Mutating a nanobody against the exodeoxyribonuclease 7 small subunit

The target is the exodeoxyribonuclease 7 small subunit: MAKTFEEMMQQLESIVKALDDEQVSLEKSIELYEQGVKLSQACQVKLTEAEEKITKLNSTEETTNE

The starting nanobody, numbered sequentially along its chain: QVQLVEYGGGSVQAGGYLRLSCVASGSTFSIEEMGWYRQAPGKERELVASILSLGVTNYADSVKGRFTISRDNAKNTVYLQMNSLKPEDTAVYYCAAEVDIRYDEFYWGQGTQVTVSS

Backbone model:
């Protein structure tokens, strides 16, 4: 079972909050940032999949005449 | 390739506590995300809690303040401390792991039953 977009966004928000913690070291901050970039990439895939489904629905509705 | 085994399920009266653990094996890479999901009869599987390798946690609203997730990266083990248990927490609890969070691909344990009687 895959994560929902909302679950991914909650994780990303939590990473951003962890980055704002004044007690976090520079090395830990770099690692958190890298993890955030990976999660952002996963979010982008979810958005692309949603856009493709919407495009496919519109195409199915419109393209019966060739 | 990643195998997950859950421990610690069982039956308890409302107000009680249980501690679940899950050991991951078979990964040659660090496991970036571990977590717990649950499924009650006739319901969809839902997130309970997750923890990233750097310690960042996420909880379902229904368990905040009662459940605590933690992990031991050296042992590839995730824990769920379940306090103030309610009958509504009755479900099969599944351990989940994701090696690389870019891919949204999970490995799943076979589940452990948790039953909370009133």
């Amino acid at each position: 079972m895959a994560k929902t977009f909302e679950e991914m966004m909650q994780q990303l928000e939590s990473i951003v909050k962890a980055l704002d913690d004044e007690q976090v070291s520079l090395e830990k901050s770099i690692e958190l940032y890298e993890q955030g970039v990976k999660l952002s990439q996963a979010c982008q895939v979810k958005l692309t999949e949603a856009e493709e489904k919407i495009t496919k629905l519109n195409s199915t509705e419109e393209t019966t005449n060739e | 390739q990643v195998q997950l085994v859950e421990y610690g399920g069982g039956s308890v009266q409302a107000g009680g506590y249980l501690r679940l653990s899950c050991v991951a094996s078979g990964s040659t890479f660090s496991i970036e995300e571990m977590g717990w999901y649950r499924q009650a009869p006739g319901k969809e599987r839902e997130l309970v809690a997750s923890i990233l390798s750097l310690g960042v946690t996420n909880y379902a609203d229904s368990v905040k303040g009662r459940f605590t997730i933690s992990r031991d990266n050296a042992k590839n083990t995730v824990y769920l401390q379940m306090n103030s248990l309610k009958p509504e927490d009755t479900a099969v609890y599944y351990c989940a792991a994701e090696v690389d969070i870019r891919y949204d691909e999970f490995y799943w344990g076979q589940g452990t039953q948790v039953t909370v009687s009133s």

None of these binders has been made or tested, so every structure and binding effect here is a prediction.

The first candidate is F106M, in the binder's CDR3 loop. My read of the prediction is a probable loss in affinity. Phe106 rests against the target's Lys3, and methionine does too, but the binder's Arg102 leaves the target's Gln41 and sits close to the like charge of its Lys38. A flexible chain may support this loop less well than a ring. The starting design stays.

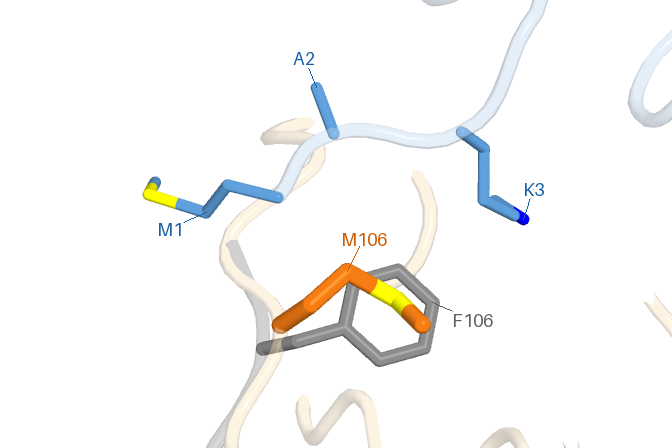
F106M beside the target's Met1, Ala2 and Lys3, with the old side chain in gray, the new one in orange and target residues in blue. In every panel, a dashed line is a polar contact in that particular model; the text follows the consensus of the predictions, so the two can differ.

Next is D104W, also in CDR3. Predicted binding deteriorates sharply. Asp104 lies against the target's Ala2, Lys3 and Met8, hydrogen bonds to the Lys3 backbone and forms a salt bridge with Lys46. With tryptophan, the binder can't be placed reliably, perhaps because the ring is too big for the spot.

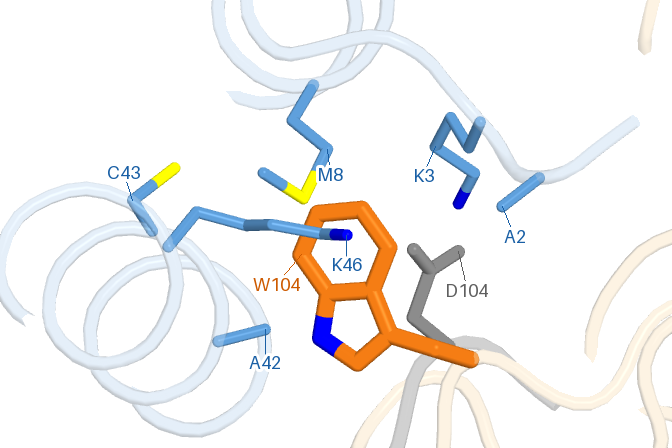
D104W with the target's Ala2, Lys3, Met8 and Lys46.

Taken alone, the CDR3 mutation I101L may well bind more tightly than the starting design, according to the prediction. Both side chains touch the target's Gln35, Lys38 and Leu39, so the contacts don't explain the gain. Leucine branches farther from the backbone and might fit this stretch of helix more comfortably. This becomes the best design so far.

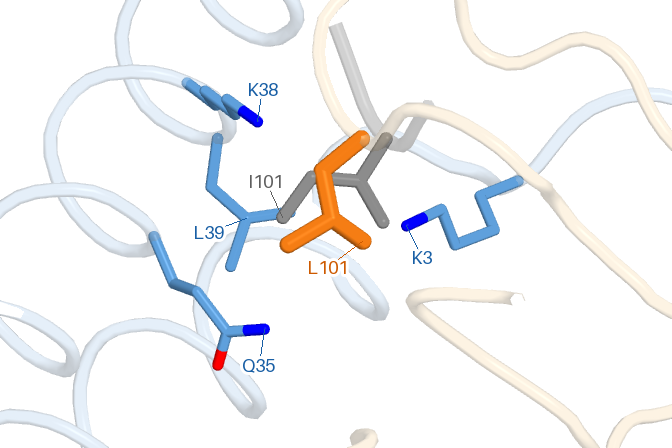
I101L with the target's Gln35, Lys38 and Leu39.

If E33L in CDR1 and S50N in CDR2 are introduced together, binding is expected to weaken. Glu33 makes a salt bridge with the target's Lys3 and a hydrogen bond to its Gln11, while leucine only grazes them. Position 50 hardly reaches that glutamine as either serine or asparagine. The lost acid is the likelier cause, though the pair can't separate the two, and neither is kept.

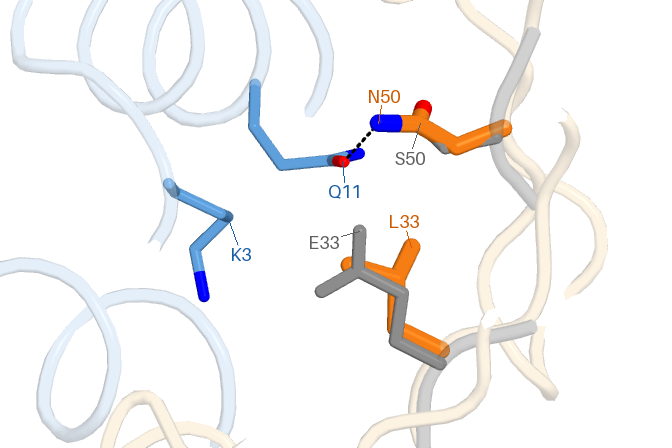
E33L and S50N with the target's Lys3 and Gln11.

Another candidate pairs E33L with R102V in CDR3. Here the prediction reads as a large loss in affinity. Leucine again gives up the bonds to the target's Lys3 and Gln11. Arg102 spans the target's Lys38 and Gln41, whereas the short valine reaches only Lys38. Removing a positive charge from beside that lysine is apparently not enough to offset the losses.

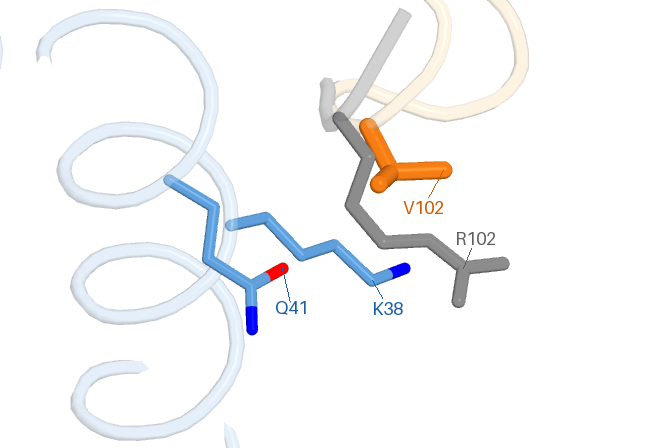
R102V with the target's Lys38 and Gln41.

After D104N, modelled binding improves. Asparagine keeps the contacts with the target's Ala2 and Lys3, including the backbone hydrogen bond, but loses Met8 and the salt bridge to Lys46. Meanwhile the binder's Asn58 shifts from the target's Gln10 to Gln11 and Ser14. The contacts offer no clear reason for the gain, but they suggest that a compact hydrogen bonding group matters more here than charge. D104N joins I101L in the best design so far.

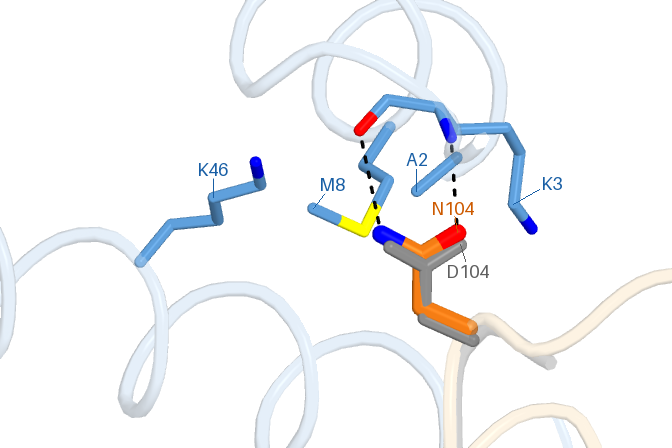
D104N with the target's Ala2, Lys3, Met8 and Lys46.

On its own, N58M in CDR2 is predicted to bind about as tightly as the best design so far. Asn58 touches the target's Gln11 and hydrogen bonds to Ser14. Methionine drops that bond and stretches along Glu7, Gln10 and Gln11, which looks like an even trade. Asparagine stays.

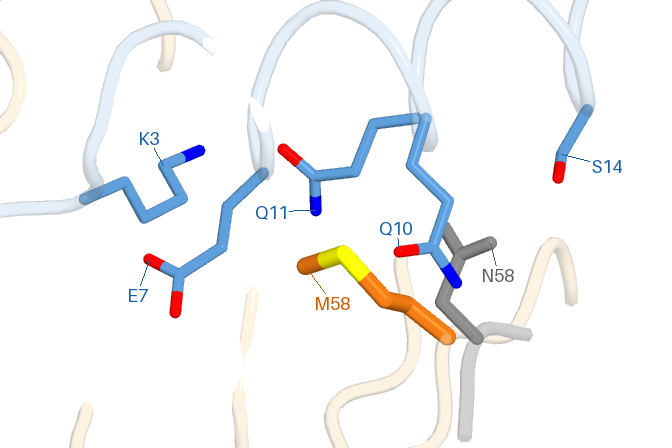
N58M with the target's Glu7, Gln10, Gln11 and Ser14.

With E33D and R102D introduced together, binding is expected to weaken greatly. Asp33 retains the salt bridge to the target's Lys3 and the hydrogen bond to Gln11. Asp102 touches the target's Lys38 without forming a salt bridge and falls short of Gln41, and the binder's Asn58 loses its hold too. Opposite charges near each other evidently don't guarantee a useful pairing.

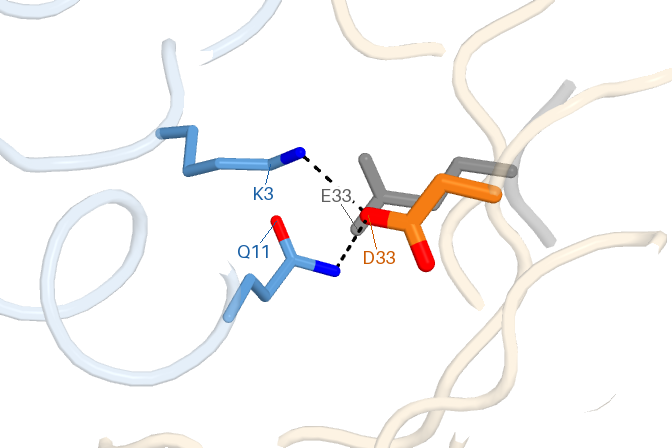
E33D with the target's Lys3 and Gln11.

My read on L54I, in CDR2, is probably no real difference in predicted affinity. Isoleucine covers the target's Glu31, Leu32 and Gln35 just as leucine does, and its backbone picks up a hydrogen bond to Lys28. That bond brings no visible net benefit, so the mutation is left behind.

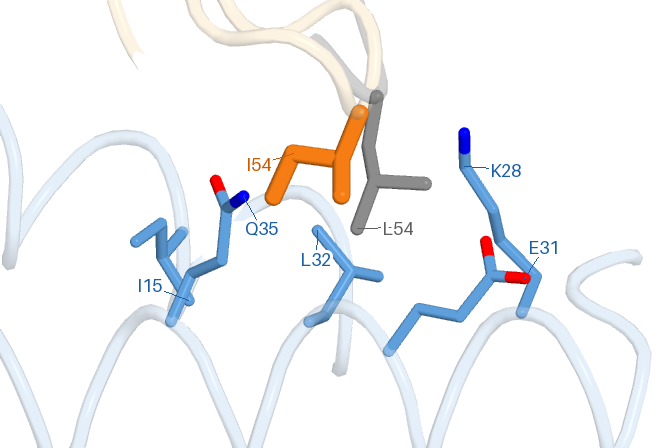
L54I with the target's Lys28, Glu31, Leu32 and Gln35.

After L54T and N58I together, computed binding improves. Thr54 keeps leucine's contacts, makes the backbone bond to the target's Lys28 and adds a hydrogen bond to Gln35, which a hydrocarbon side chain cannot offer. Ile58 trades asparagine's bond to the target's Ser14 for a resting place against Gln10 and Gln11. Nearby, the binder's Ser50 now hydrogen bonds to the target's Gln11, and its Leu47 and Leu52 regain contact with the target's Glu7 and Gln35, respectively. Neither mutation can take sole credit, and both enter the best design so far.

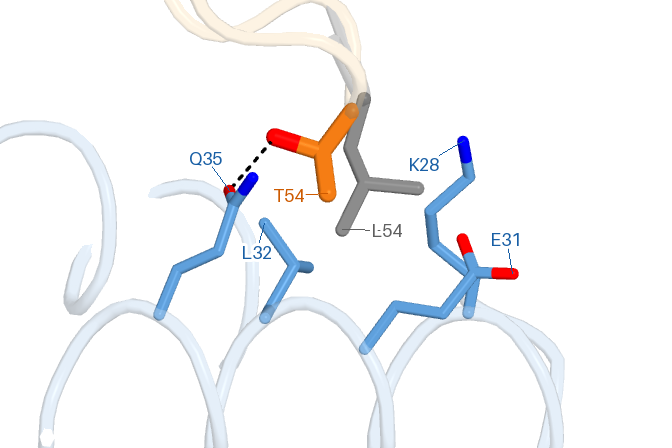
L54T with the target's Lys28, Glu31, Leu32 and Gln35.

Taken alone, L101Y may well bind far less tightly, going by the prediction. Tyrosine still meets the target's Lys38 and Leu39 but loses Gln35. Along the same loop, the binder's Arg102 lets go of the target's Gln41, and Asn104 loses the target's Ala2 and the bond to the Lys3 backbone. The larger ring seems to push CDR3 out of place.

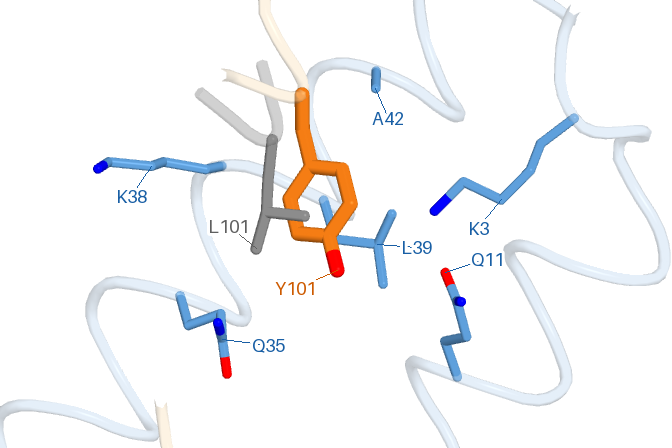
L101Y with the target's Gln35, Lys38 and Leu39.

If E98W and R102W both go into CDR3, binding is predicted to weaken a great deal. Trp98 leans on the target's Lys3 but cannot replace Glu98's salt bridge to it. Trp102 touches the target's Lys38 and Gln41 as arginine did, yet the binder's Glu32, Leu101 and Asn104 all lose some contact. The missing charge pair, the added bulk or both could be responsible.

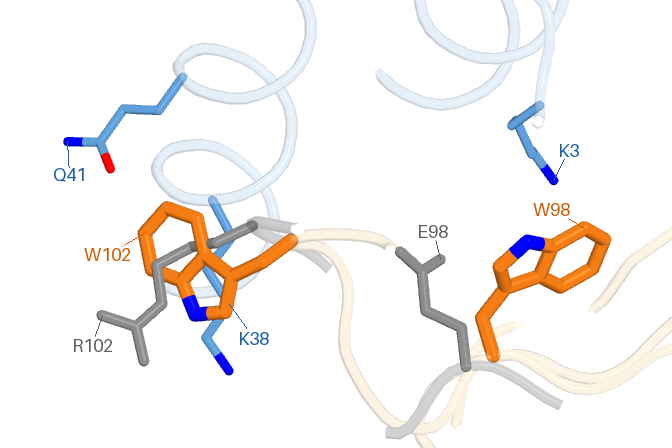
E98W and R102W with the target's Lys3, Lys38 and Gln41.

For L101Y combined with N104W, my read of the model is a steep loss in affinity. Leu101 had been seated on the target's helix at Gln35, Lys38 and Leu39, and Asn104 at its Ala2 and Lys3. Now no trustworthy arrangement emerges, so there are no new contacts to interpret. This agrees with the earlier results for each ring separately.

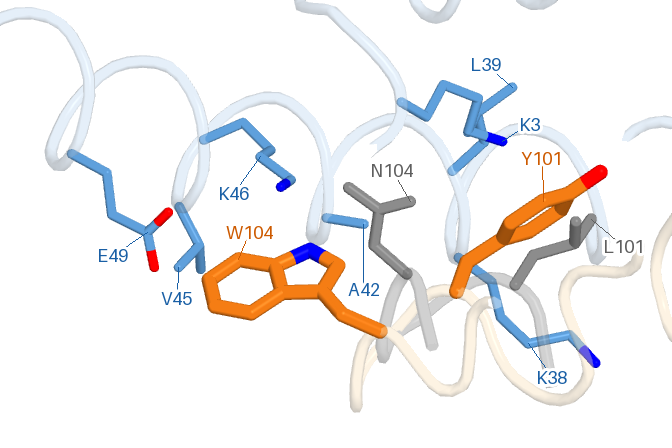
L101Y and N104W with the target's Lys3, Lys38, Leu39 and Lys46.

After E32L, in CDR1, predicted binding deteriorates. Glu32 both touches the target's Lys38 and forms a salt bridge with it. Leucine preserves the touch but has no charge to offer. Because this is a single mutation, it is fairly direct evidence that the charge pair contributes, and glutamate stays.

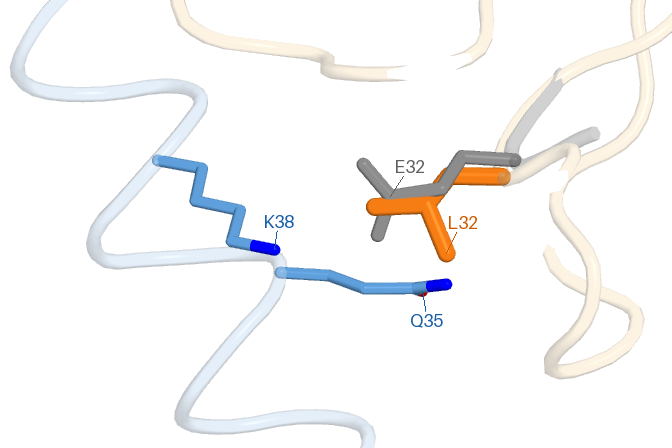
E32L with the target's Gln35 and Lys38.

By itself, L101F is expected to bind much less tightly than the best design so far. Phenylalanine keeps leucine's contacts with the target's Gln35, Lys38 and Leu39, but the binder's Asn104 again loses the target's Ala2 and the Lys3 backbone bond. Since tyrosine does the same, the trouble is probably the ring itself and not tyrosine's hydroxyl.

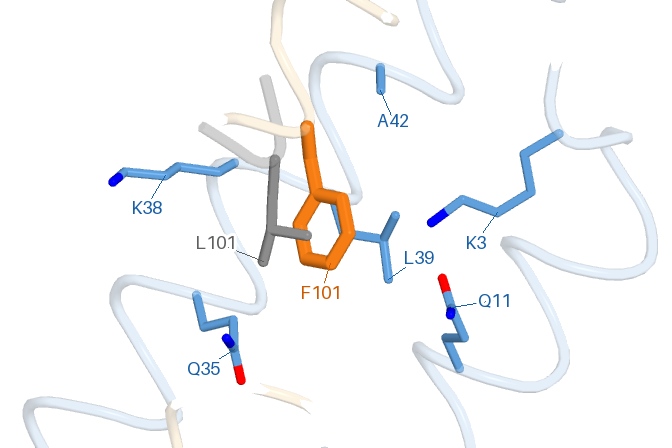
L101F with the target's Gln35, Lys38 and Leu39.

If E33D is introduced alone, modelled binding stays about the same. The shorter acid still makes the salt bridge to the target's Lys3 and the hydrogen bond to Gln11, so charge appears to matter more than length. This points to R102D as the likely problem in the earlier pair, although the surrounding design has changed since. Glu33 remains.

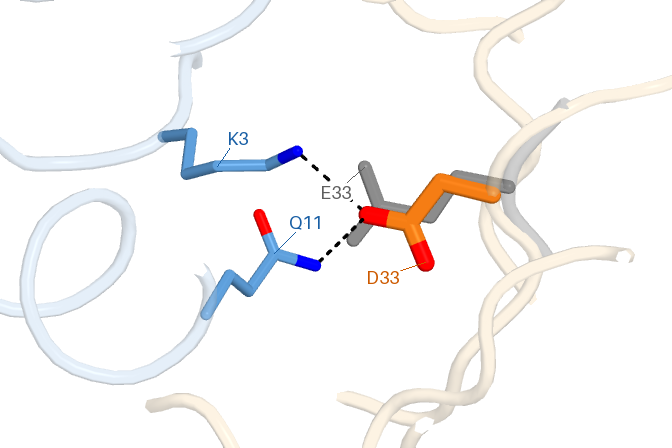
E33D with the target's Lys3 and Gln11.

My read on L52G with S53L, both in CDR2, is a large predicted loss in affinity. Leu52 lies between the target's Ile15 and Gln35, where glycine makes no lasting contact. Ser53 hydrogen bonds to that glutamine, which leucine only brushes. The binder's Glu33 also loses its salt bridge to the target's Lys3, so the disruption seems to spread beyond the loop, though either mutation could be driving it.

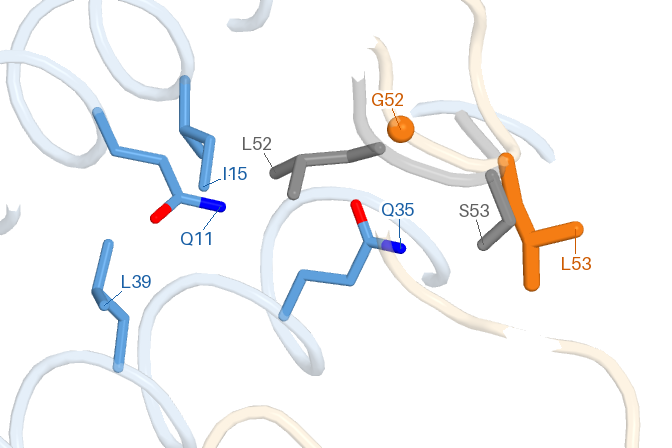
L52G and S53L with the target's Gln11, Ile15, Gln35 and Leu39.

After Y59R, in CDR2, computed binding remains comparable. Tyrosine and arginine each make only glancing contact with the target's Gln10, and nothing else changes at the interface. The position is probably too peripheral for the new charge to matter, and tyrosine stays.

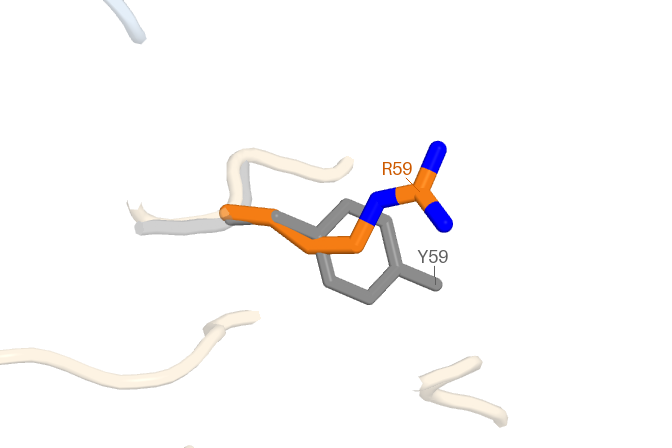
Y59R, with no target residue close enough to be drawn.

Together, L101I and F106I may well bind as tightly as the best design so far, the prediction suggests. Ile101 meets the target's Gln35, Lys38 and Leu39 as leucine does, while position 106 moves from the target's Lys3 to Ala2. The binder's Glu32 gains a hydrogen bond to the target's Gln35, and its Ser50 loses the one to Gln11. Leucine was preferred at 101 earlier, so the effects may offset each other, or that preference may depend on context. Neither mutation is kept.

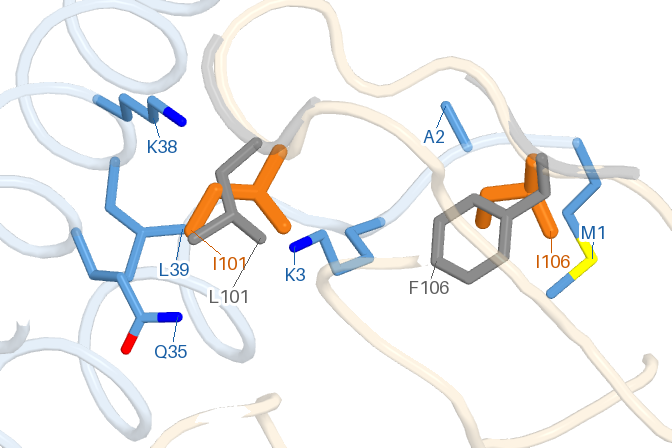
L101I and F106I with the target's Ala2, Lys3, Gln35, Lys38 and Leu39.

The best design overall carries L54T, N58I, I101L and D104N. It is predicted to bind far better than the starting nanobody, with a confidently modelled interface.

Its sequence is: QVQLVEYGGGSVQAGGYLRLSCVASGSTFSIEEMGWYRQAPGKERELVASILSTGVTIYADSVKGRFTISRDNAKNTVYLQMNSLKPEDTAVYYCAAEVDLRYNEFYWGQGTQVTVSS

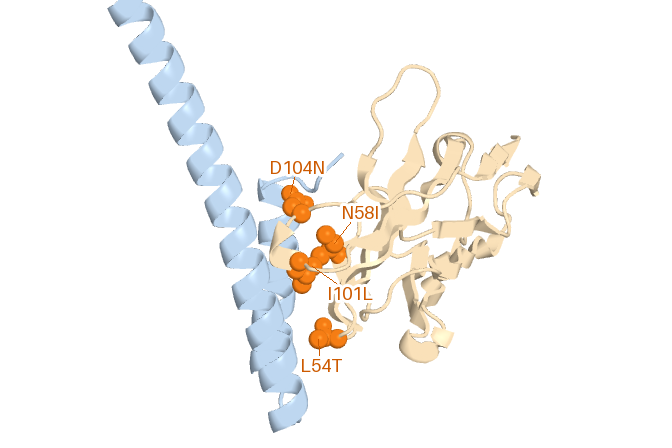
The whole final complex, with the target in pale blue, the binder in pale orange and the side chains that differ from the start as orange spheres.

For this target, the predictions favor acids facing its lysines: binder Glu32 at Lys38, and Glu98 plus either glutamate or aspartate at position 33 at Lys3. In CDR3 they favor a medium aliphatic side chain at 101, preferably leucine, against the target's Gln35, Lys38 and Leu39, and a compact asparagine at 104 that bonds to the Lys3 backbone. Arg102 and Phe106 look worth keeping, though arginine was only ever replaced alongside other mutations.

In CDR2, the favored arrangement is Leu52 against the target's Ile15, the small polar Ser53 and Thr54 bonding to its Gln35, and Ile58 along its Gln10 and Gln11, with the last two binder residues supported only as a pair. The predictions argue against aromatic rings at 101, tryptophan at 104, hydrophobic replacements for the acids that meet the lysines, and giving up Leu52 and Ser53 together.